The target is the MPN domain-containing protein of Ereboglobus luteus.

Target sequence: MRPFCAGAEVEKFWVLCLNRKNRLLKLVELSSGTATQALAGTREIFREALREGAVGIICAHNHPSGDPMPSAQDIQTTRRIREGAKVVGIDLIDHVIVGEAANDPAGAGWYSFKMAGLL

Starting minibinder: MKNLKKIMKNYRKKFKKVKKIAMRVLFRKGKIKITKEEKLKIEVITIVKLRIRELENEEEEDDEELDEEFEEEFEKVLDDN

This is the structural model for those sequences.
Amino acid sequence: MRPFCAGAEVEKFWVLCLNRKNRLLKLVELSSGTATQALAGTREIFREALREGAVGIICAHNHPSGDPMPSAQDIQTTRRIREGAKVVGIDLIDHVIVGEAANDPAGAGWYSFKMAGLL
Amino acid sequence: MKNLKKIMKNYRKKFKKVKKIAMRVLFRKGKIKITKEEKLKIEVITIVKLRIRELENEEEEDDEELDEEFEEEFEKVLDDN
């Protein structure tokens, strides 16, 4: 019988709110329920970014598996955030996924949507 | 896309120095051990700061200024409990 919920780490999603000089205004951690509901997460992202007066944001989240490659859902969520950013007038600078170097085929341990050409 | 491999190697080299900065901040706050959550925040901030520097094409020898930025931002984030 398999242990129930052993090692049950979940994805965490952060929004880094940046000022005009790209300095950190606030590190916002989305609730776990918000992270699984892309629409609700988008509202929270821009509510916090506007509250802080951010002109740019970077989104970040982790994959507990250690593999930083994006899922199809990660790609779709990133597109929604990009569309919202355009409407609100906030610059989505990048979205990064944090994993572990040992579990990343490229050896870096993280992935950038901007570097990959998906932003 | 040859630049991607070089960029990723530079990030790995920087992590060791940045983790030492984070440990100094945590030690000054009276913390003896880093939680998994704190480690993840440190990694996120490190990746983001290095990514921003790259996007701004700052290839200068201002590593001391960048280190000061890391310390300041870690003070903010790791003190938000």
């Amino acid at each position: 019988m398999r242990p129930f919920c052993a090692g049950a780490e979940v994805e965490k999603f952060w929004v880094l709110c940046l000022n005009r000089k790209n300095r950190l205004l606030k590190l916002v951690e989305l609730s776990s329920g918000t992270a699984t509901q892309a629409l609700a997460g988008t509202r929270e992202i821009f509510r916090e970014a506007l509250r802080e007066g951010a002109v740019g944001i970077i989104c970040a989240h982790n994959h507990p598996s250690g593999d930083p490659m994006p899922s199809a859902q990660d790609i779709q969520t990133t597109r929604r955030i990009r569309e919202g950013a355009k409407v609100v007038g906030i610059d989505l600078i990048d979205h990064v996924i944090v994993g572990e170097a040992a579990n990343d085929p490229a050896g870096a341990g993280w992935y950038s949507f901007k570097m990959a050409g998906l932003l | 896309m040859k630049n991607l491999k070089k960029i990723m190697k530079n990030y790995r080299k920087k992590f060791k120095k940045v983790k030492k900065i984070a440990m100094r901040v945590l030690f000054r706050k009276g913390k003896i051990k880093i939680t998994k959550e704190e480690k993840l925040k440190i990694e996120v901030i490190t990746i983001v700061k290095l990514r921003i520097r790259e996007l701004e094409n700052e290839e200068e020898e201002d590593d001391e200024e960048l280190d000061e930025e890391f310390e300041e931002e870690f003070e903010k984030v790791l003190d938000d409990n």

All structures and binding effects described here are model predictions, and experiments might show something different.

The first variant, Leu40Ala/Glu73Gln/Lys76Asn, was predicted to weaken binding greatly relative to the starting design. Leu40, in the binder's second helix, had lain against the target's Trp14, Asn62 and Val98, whereas alanine reached only Trp14. In the third helix, the swaps at 73 and 76 removed hydrogen bonds to the backbone of target Leu24. Lost nonpolar coverage and lost polar anchoring may both have contributed, and the starting design remained the incumbent.

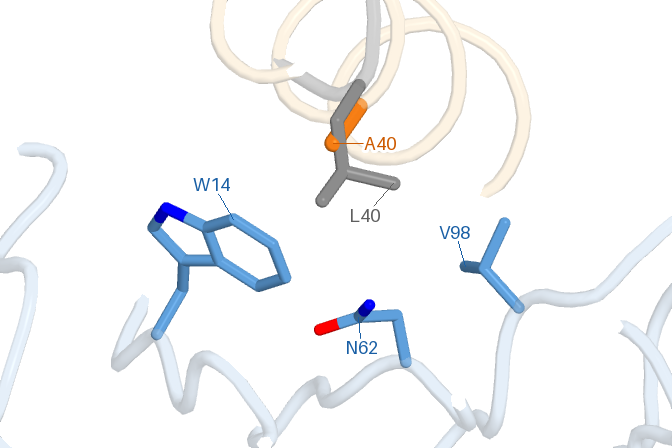
Leu40Ala beside target Trp14, Asn62 and Val98, with the old side chain gray, the new one orange and the target's residues blue. Dashes in these pictures mark polar contacts in a single prediction; some don't hold up in repeat predictions, and the text doesn't count them.

Met1Leu/Phe70Ile/Glu73Gln gave a predicted loss. Binder positions 1 and 70 had no lasting contact with the target before or after. Gln73 stayed against target Leu24 without the glutamate's hydrogen bond, and the binder's Arg51 lost its bond to target Ser112. These polar losses may have mattered, although an indirect effect of the other swaps could not be excluded.

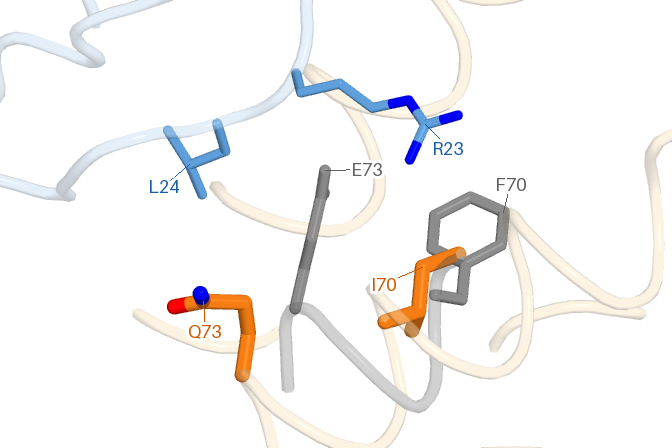
Glu73Gln and Phe70Ile, shown with target Arg23 and Leu24.

Binding was also predicted to weaken with Val48Ile/Glu56Asp/Glu73Phe. The larger Ile48 added target Ala60 to its contacts with Leu16 and Ile58, but binder residues 40, 41 and 44 lost some of their packing, so the extra bulk may have shifted the helix. Asp56 preserved the hydrogen bond to target Asn22. Phe73, with no polar group to offer the backbone of target Leu24, only grazed that residue.

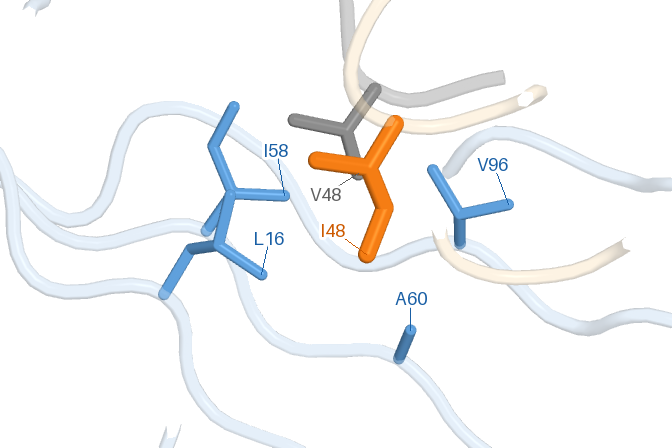
Val48Ile among target Leu16, Ile58, Ala60 and Val96.

Glu54Ser/Glu72Asp/Glu73Gln led to a predicted loss. Position 54 was free of the target in both forms. Shortening the acid at 72 broke its salt bridge with target Arg23, and Gln73 again lacked the bond to the Leu24 backbone. The binder's hold on this target loop thus appeared looser, though no single swap could be blamed.

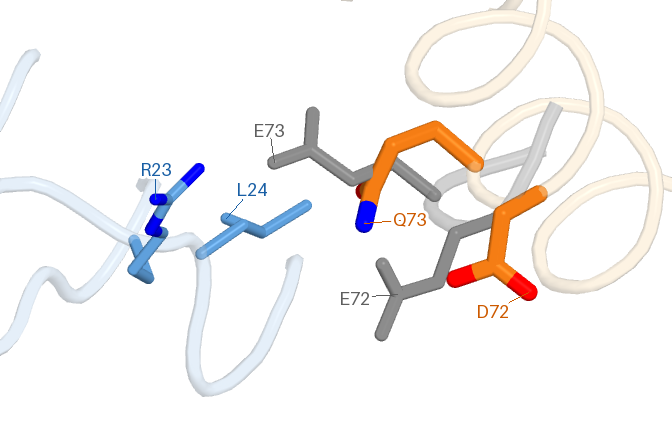
Glu73Gln and Glu72Asp near target Arg23 and Leu24.

For Glu43Asn/Arg51Tyr/Glu72Arg, the prediction was weaker binding. Arg51, in the second helix, had formed a salt bridge with target Asp94 while engaging Ser112 and Met115. Tyrosine hydrogen-bonded to Asp94 and touched target Ile58, but it could not complement the acid's charge. Arg72 gave up the salt bridge to target Arg23, and Asn43 lost a marginal contact with target Val98. The loss of charge pairing was a plausible cause.

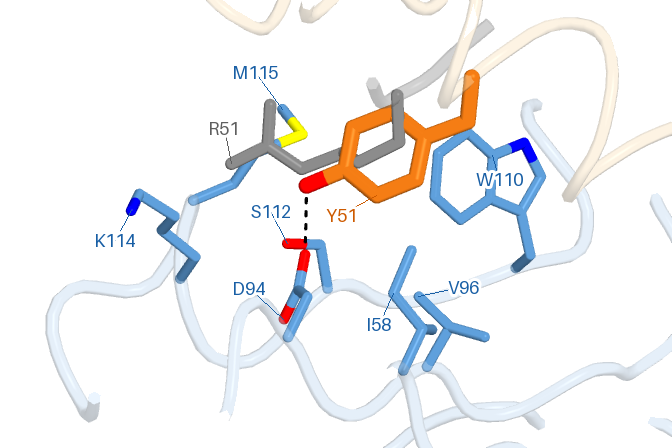
Arg51Tyr with target Asp94, Ile58, Ser112 and Met115 among the surrounding residues.

Phe15Trp/Glu56Thr/Glu72Asp left predicted binding essentially unchanged, and the incumbent was retained. Neither aromatic residue at 15, in the first helix, held a contact with the target. Thr56 lost the hydrogen bond to target Asn22, and Asp72 again failed to pair with target Arg23. This suggested that both interactions were dispensable in this setting, and that Glu72Asp alone was unlikely to explain the earlier loss.

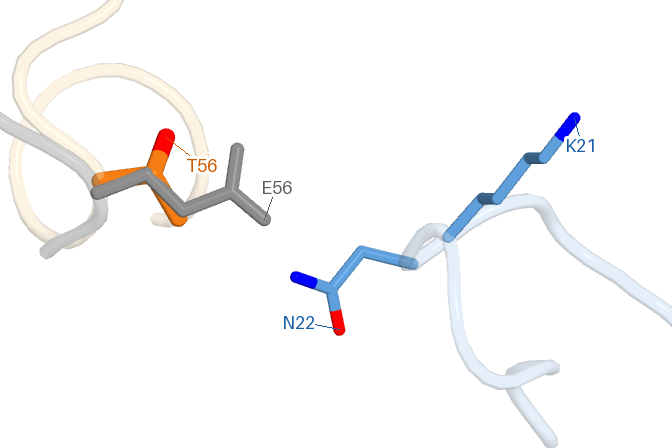
Glu56Thr next to target Lys21 and Asn22.

A predicted loss followed from Leu4Val/Ile47Leu/Leu55Val. Ile47 had fitted against target Val96, Val98 and Trp110, a nonpolar patch on the strands. Leucine, of the same size but differently branched, retained only Trp110. The valines at 4 and 55 gave up faint contacts with target Met115 and Ile93, respectively. Side-chain shape at 47 was the likeliest explanation, since hydrophobicity there had hardly changed.

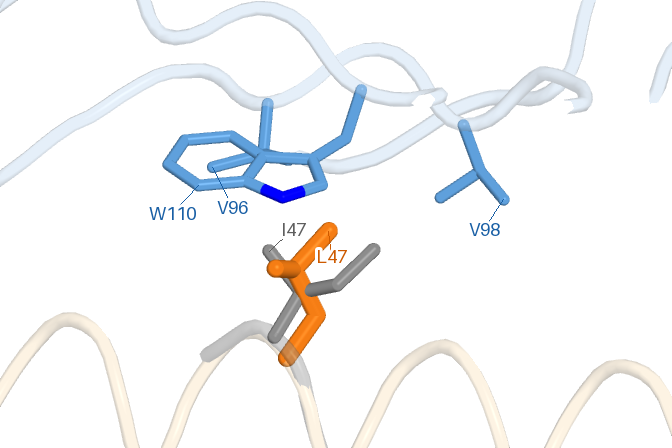
Ile47Leu facing target Val96, Val98 and Trp110.

Arg12Trp/Arg51Lys/Ile52Met was predicted to weaken binding. Trp12 traded a hydrogen bond to the backbone of target Gly107 for packing with Ala101 and Ala108, while Met52 kept the isoleucine's partners. Lys51 preserved the positive charge, yet lost target Asp94 and Ser112 and touched only Met115. Arginine's reach and broad guanidinium group may therefore have mattered as well as its charge.

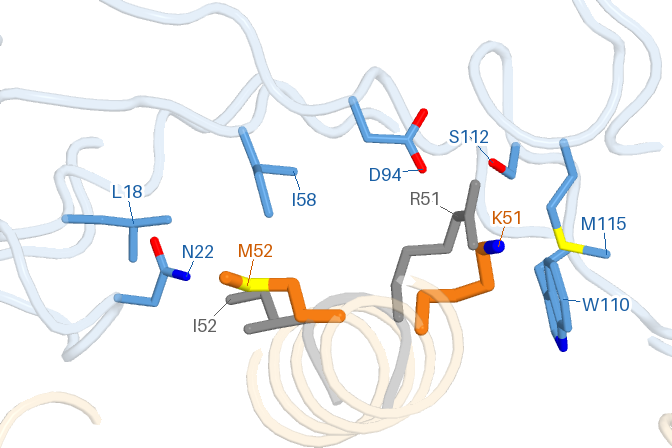
Arg51Lys and Ile52Met with target residues including Leu18, Ile58, Asp94 and Met115.

Glu43Arg/Glu69Asp/Lys76Arg was predicted to strengthen binding and became the incumbent. Where Glu43 had merely brushed target Val98, arginine lay along it and hydrogen-bonded to the backbone of target Gly99 and Gly109. Arginine suits such a site because its aliphatic stem can cover a nonpolar residue while its tip donates to backbone carbonyls. Asp69 and Arg76 made only light contact with target Arg23 and Leu24, respectively, less than their predecessors had. Arg43 was thus the probable source of the gain, although it was not tested alone.

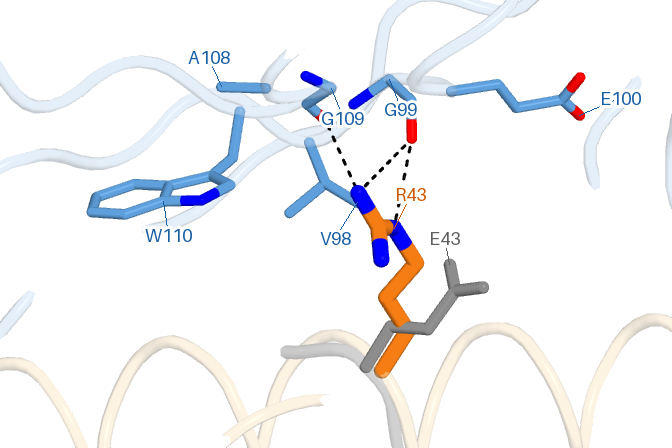
Glu43Arg with target Val98, Gly99, Gly109 and their neighbors.

Against this new incumbent, Tyr11Phe/Ile45Leu/Arg51Phe produced a large predicted loss. Phe51 still touched target Ser112 and Met115, but left Asp94 without its salt bridge, and a nonpolar ring is a poor neighbor for a carboxylate. Phe11 kept target Trp110 but lost Met115, and Leu45 let go of target Leu27. The missing charge pair was probably compounded by thinner packing.

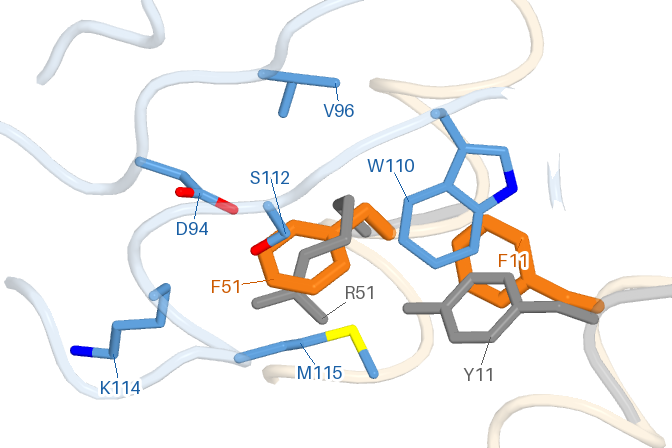
Arg51Phe and Tyr11Phe near target Asp94, Trp110, Ser112 and Met115.

Tyr11Trp/Lys49Leu/Glu73Gln brought a predicted gain and was carried forward as the incumbent. Lys49 had made no persistent contact, and in the starting design it had sat near the like charge of target Arg23. Leucine removed that charge and settled against target Leu24. Gln73 now lay against Arg23 and hydrogen-bonded to the Leu24 backbone, the binder's Asp69 formed a salt bridge with Arg23, and Trp11 kept contact with target Trp110. Because Glu73Gln had also appeared in three variants with predicted losses, any benefit from it seemed to depend on its surroundings, perhaps on Leu49.

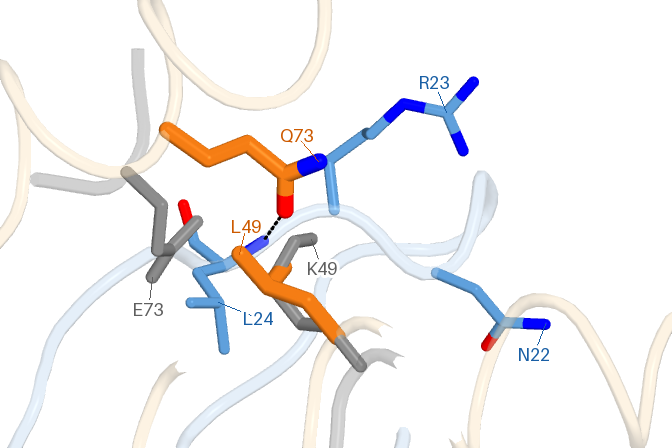
Glu73Gln and Lys49Leu with target Asn22, Arg23 and Leu24, the old binder superposed on the new pose.

With Ile45Tyr/Leu55Val/Asp69Gln, predicted binding fell sharply. Tyr45 left target Leu27 for Leu24, while the binder's Leu49 and Gln73 lost their contacts with that loop, as though the ring had displaced them. Neutral Gln69 could not sustain the salt bridge to target Arg23. Val55 changed only marginal contacts.

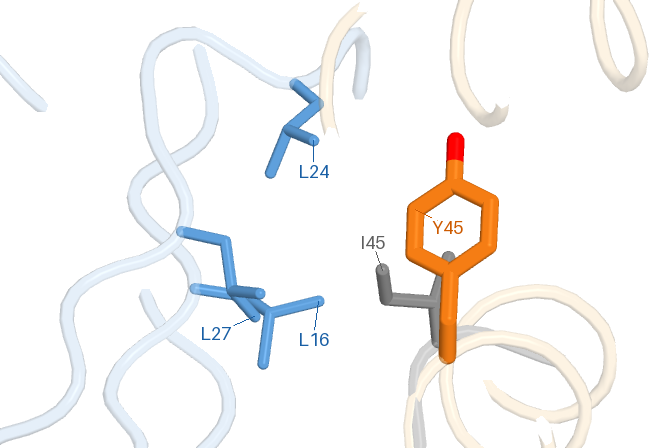
Ile45Tyr among target Leu16, Leu24 and Leu27.

Lys41Leu/Leu49Phe/Ile52Thr was predicted to weaken binding substantially. Leu41 touched target Leu27 just as lysine had, but Phe49 failed to take over the contact with target Leu24. The smaller, more polar Thr52 retained target Leu18 and lost Ile58, and the binder's Glu56 no longer bonded to target Asn22. A poorer nonpolar fit at 49 and 52 was a reasonable explanation.

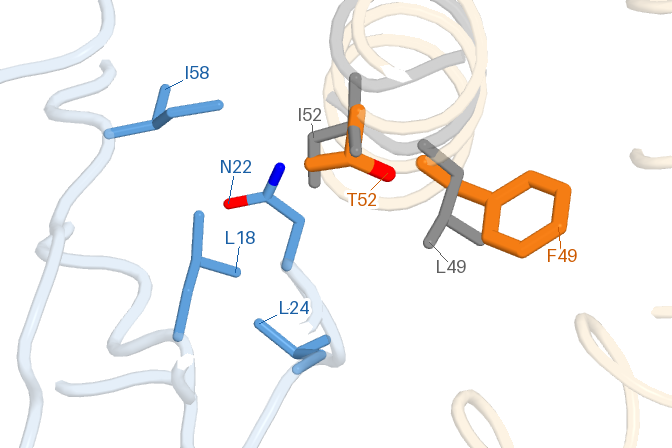
Ile52Thr and Leu49Phe with target Leu18, Asn22, Leu24 and Ile58.

Leu40Phe/Ile47Ala/Glu56Gln came with a large predicted loss. Phe40 kept target Asn62 but lost Trp14, and Ala47 was too short to reach target Val96, Val98 or Trp110. Gln56 hydrogen-bonded to the backbone of target Lys21 in place of Asn22, while the binder's Arg43 lost its bond to target Gly109. Disrupted packing between the second helix and the target's strands probably dominated.

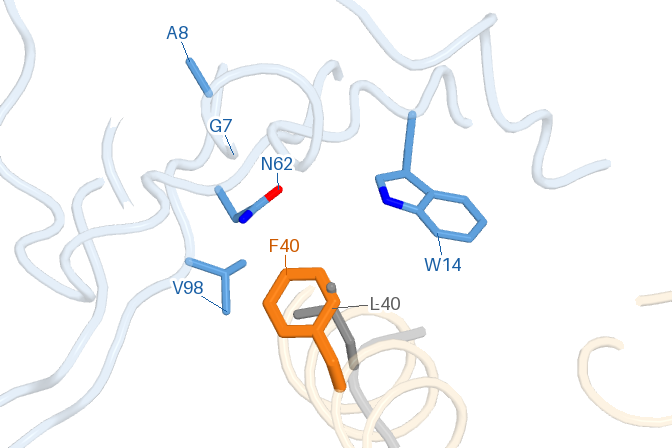
Leu40Phe near target Trp14, Asn62 and Val98.

The prediction for Leu40Ala/Glu56Val/Asp69Ala was much weaker binding. Ala40 lost both Trp14 and Asn62 of the target, and Ala69 lost the salt bridge to target Arg23. Val56 touched target Asn22 but could not hydrogen-bond to it. As that bond had earlier seemed dispensable, the truncations at 40 and 69 were the stronger suspects.

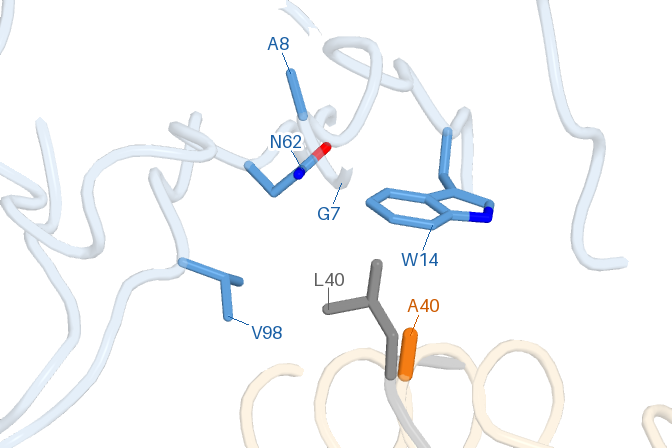
Leu40Ala with target Trp14, Asn62 and Val98, alongside Gly7 and Ala8.

Phe15Tyr/Glu37Tyr/Val77Gln resulted in a predicted loss. Tyr37 exchanged a salt bridge with target Lys12 for packing there and a hydrogen bond to target Glu29. Gln77 kept the valine's contacts with target Leu24 and Lys26 and added a bond to the Leu27 backbone, while Tyr15 lost a faint contact with target Trp110. The new hydrogen bonds may not have repaid the lost charge pair, since polar groups must shed water to form them.

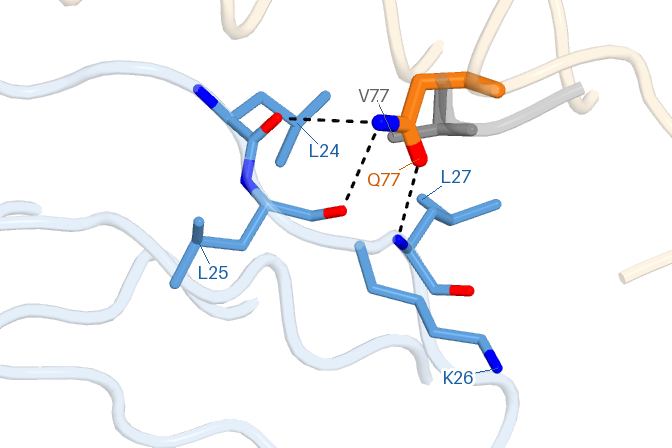
Val77Gln along target Leu24, Leu25, Lys26 and Leu27.

Trp11Val/Lys36His/Ile45Tyr was predicted to weaken binding markedly. Val11 still reached target Trp110, though with a much smaller side chain, and neither residue at 36 engaged the target. Tyr45 again moved from target Leu27 to Leu24, and the binder's Leu49 again lost Leu24. This repetition supported the inference that tyrosine at 45 competed with its neighbor for the same surface.

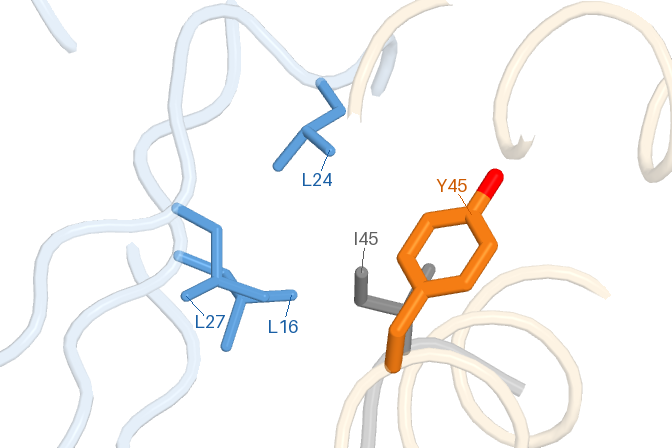
Ile45Tyr shown against target Leu16, Leu24 and Leu27.

A predicted loss accompanied Arg51Thr/Glu56Met/Gln73Arg. Thr51 kept only target Met115, giving up Asp94, Trp110 and Ser112. Met56 touched target Asn22 without a hydrogen bond. Arg73 bonded to the Asn22 backbone but brought a positive charge close to target Arg23. Electrostatics therefore appeared less favorable at both 51 and 73.

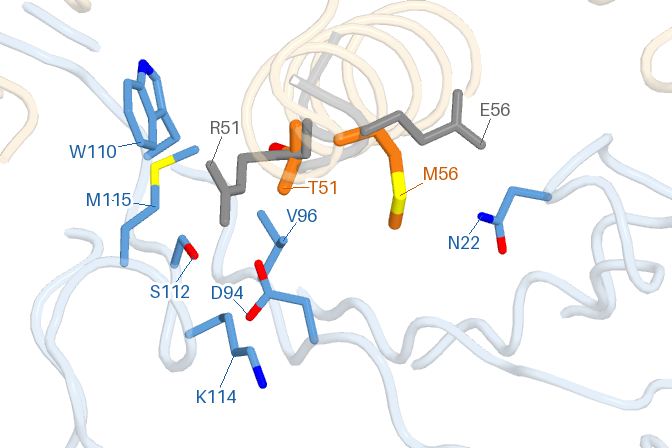
Arg51Thr and Glu56Met with target residues including Asn22, Asp94, Trp110 and Met115.

Leu40Met/Lys41Ser/Glu56Leu was predicted to weaken binding. Met40 retained target Trp14 but not Asn62, and Ser41 only skimmed target Leu27, which the lysine's long stem had covered. Leu56 touched target Asn22 but offered no hydrogen bond. The binder's Val44 also lost target Val98, so several small losses may have added up.

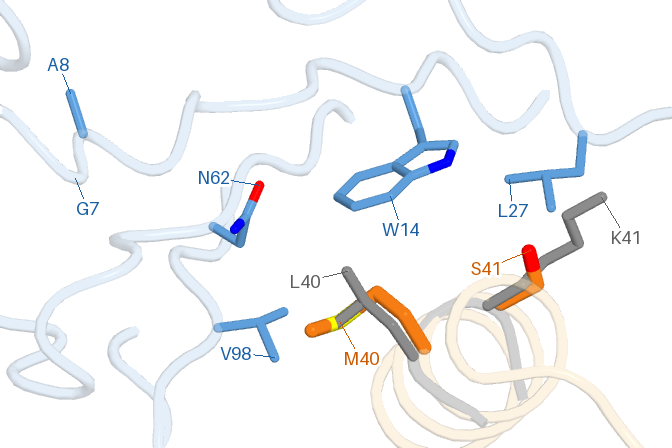
Leu40Met and Lys41Ser near target Trp14, Leu27, Asn62 and Val98.

The best design overall was the incumbent that carried Tyr11Trp/Glu43Arg/Lys49Leu/Glu69Asp/Glu73Gln/Lys76Arg. It was predicted to bind more strongly than the starting design, with a confidently modelled interface.

Final sequence: MKNLKKIMKNWRKKFKKVKKIAMRVLFRKGKIKITKEEKLKIRVITIVLLRIRELENEEEEDDEELDEDFEEQFERVLDDN

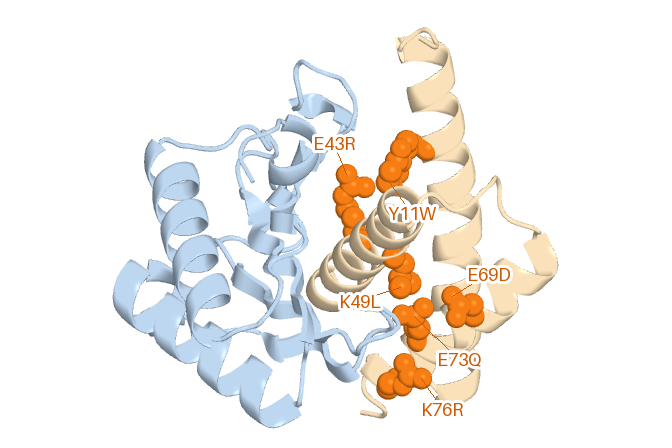
The whole final complex, with the target pale blue, the binder pale orange and the side chains that differ from the start as orange spheres.

For this target, the predictions favored a second helix that laid closely fitting aliphatic side chains across the target's strands. Binder Leu40 and Val44 covered target Trp14, Ile47 met Val96, Val98 and Trp110, and Val48 and Ile52 spanned Leu16, Leu18 and Ile58. Binder Ile45 and the stem of Lys41 covered target Leu27, and Leu49 reached Leu24. From the first helix, Met8 and Trp11 added packing against target Ala108 and Trp110.

Around this core, the predictions favored arginine at 51 for target Asp94, arginine at 43 for the backbone of target Gly99 and Gly109, and acids at 37 and 69 for target Lys12 and Arg23. Binder Gln73 and Arg76 hydrogen-bonded to the backbone of target Leu24, with Val77 packed alongside, whereas the bond from Glu56 to target Asn22 seemed less essential.

Since swaps were always made in groups, the warnings are inferences. The predictions argued against shrinking or reshaping the side chains at 40 and 47, against a small polar residue at 52, and against aromatic rings at 40, 45 and 49. They also disfavored every replacement tried for Arg51, even lysine, as well as a positive charge at 72 or 73 near target Arg23.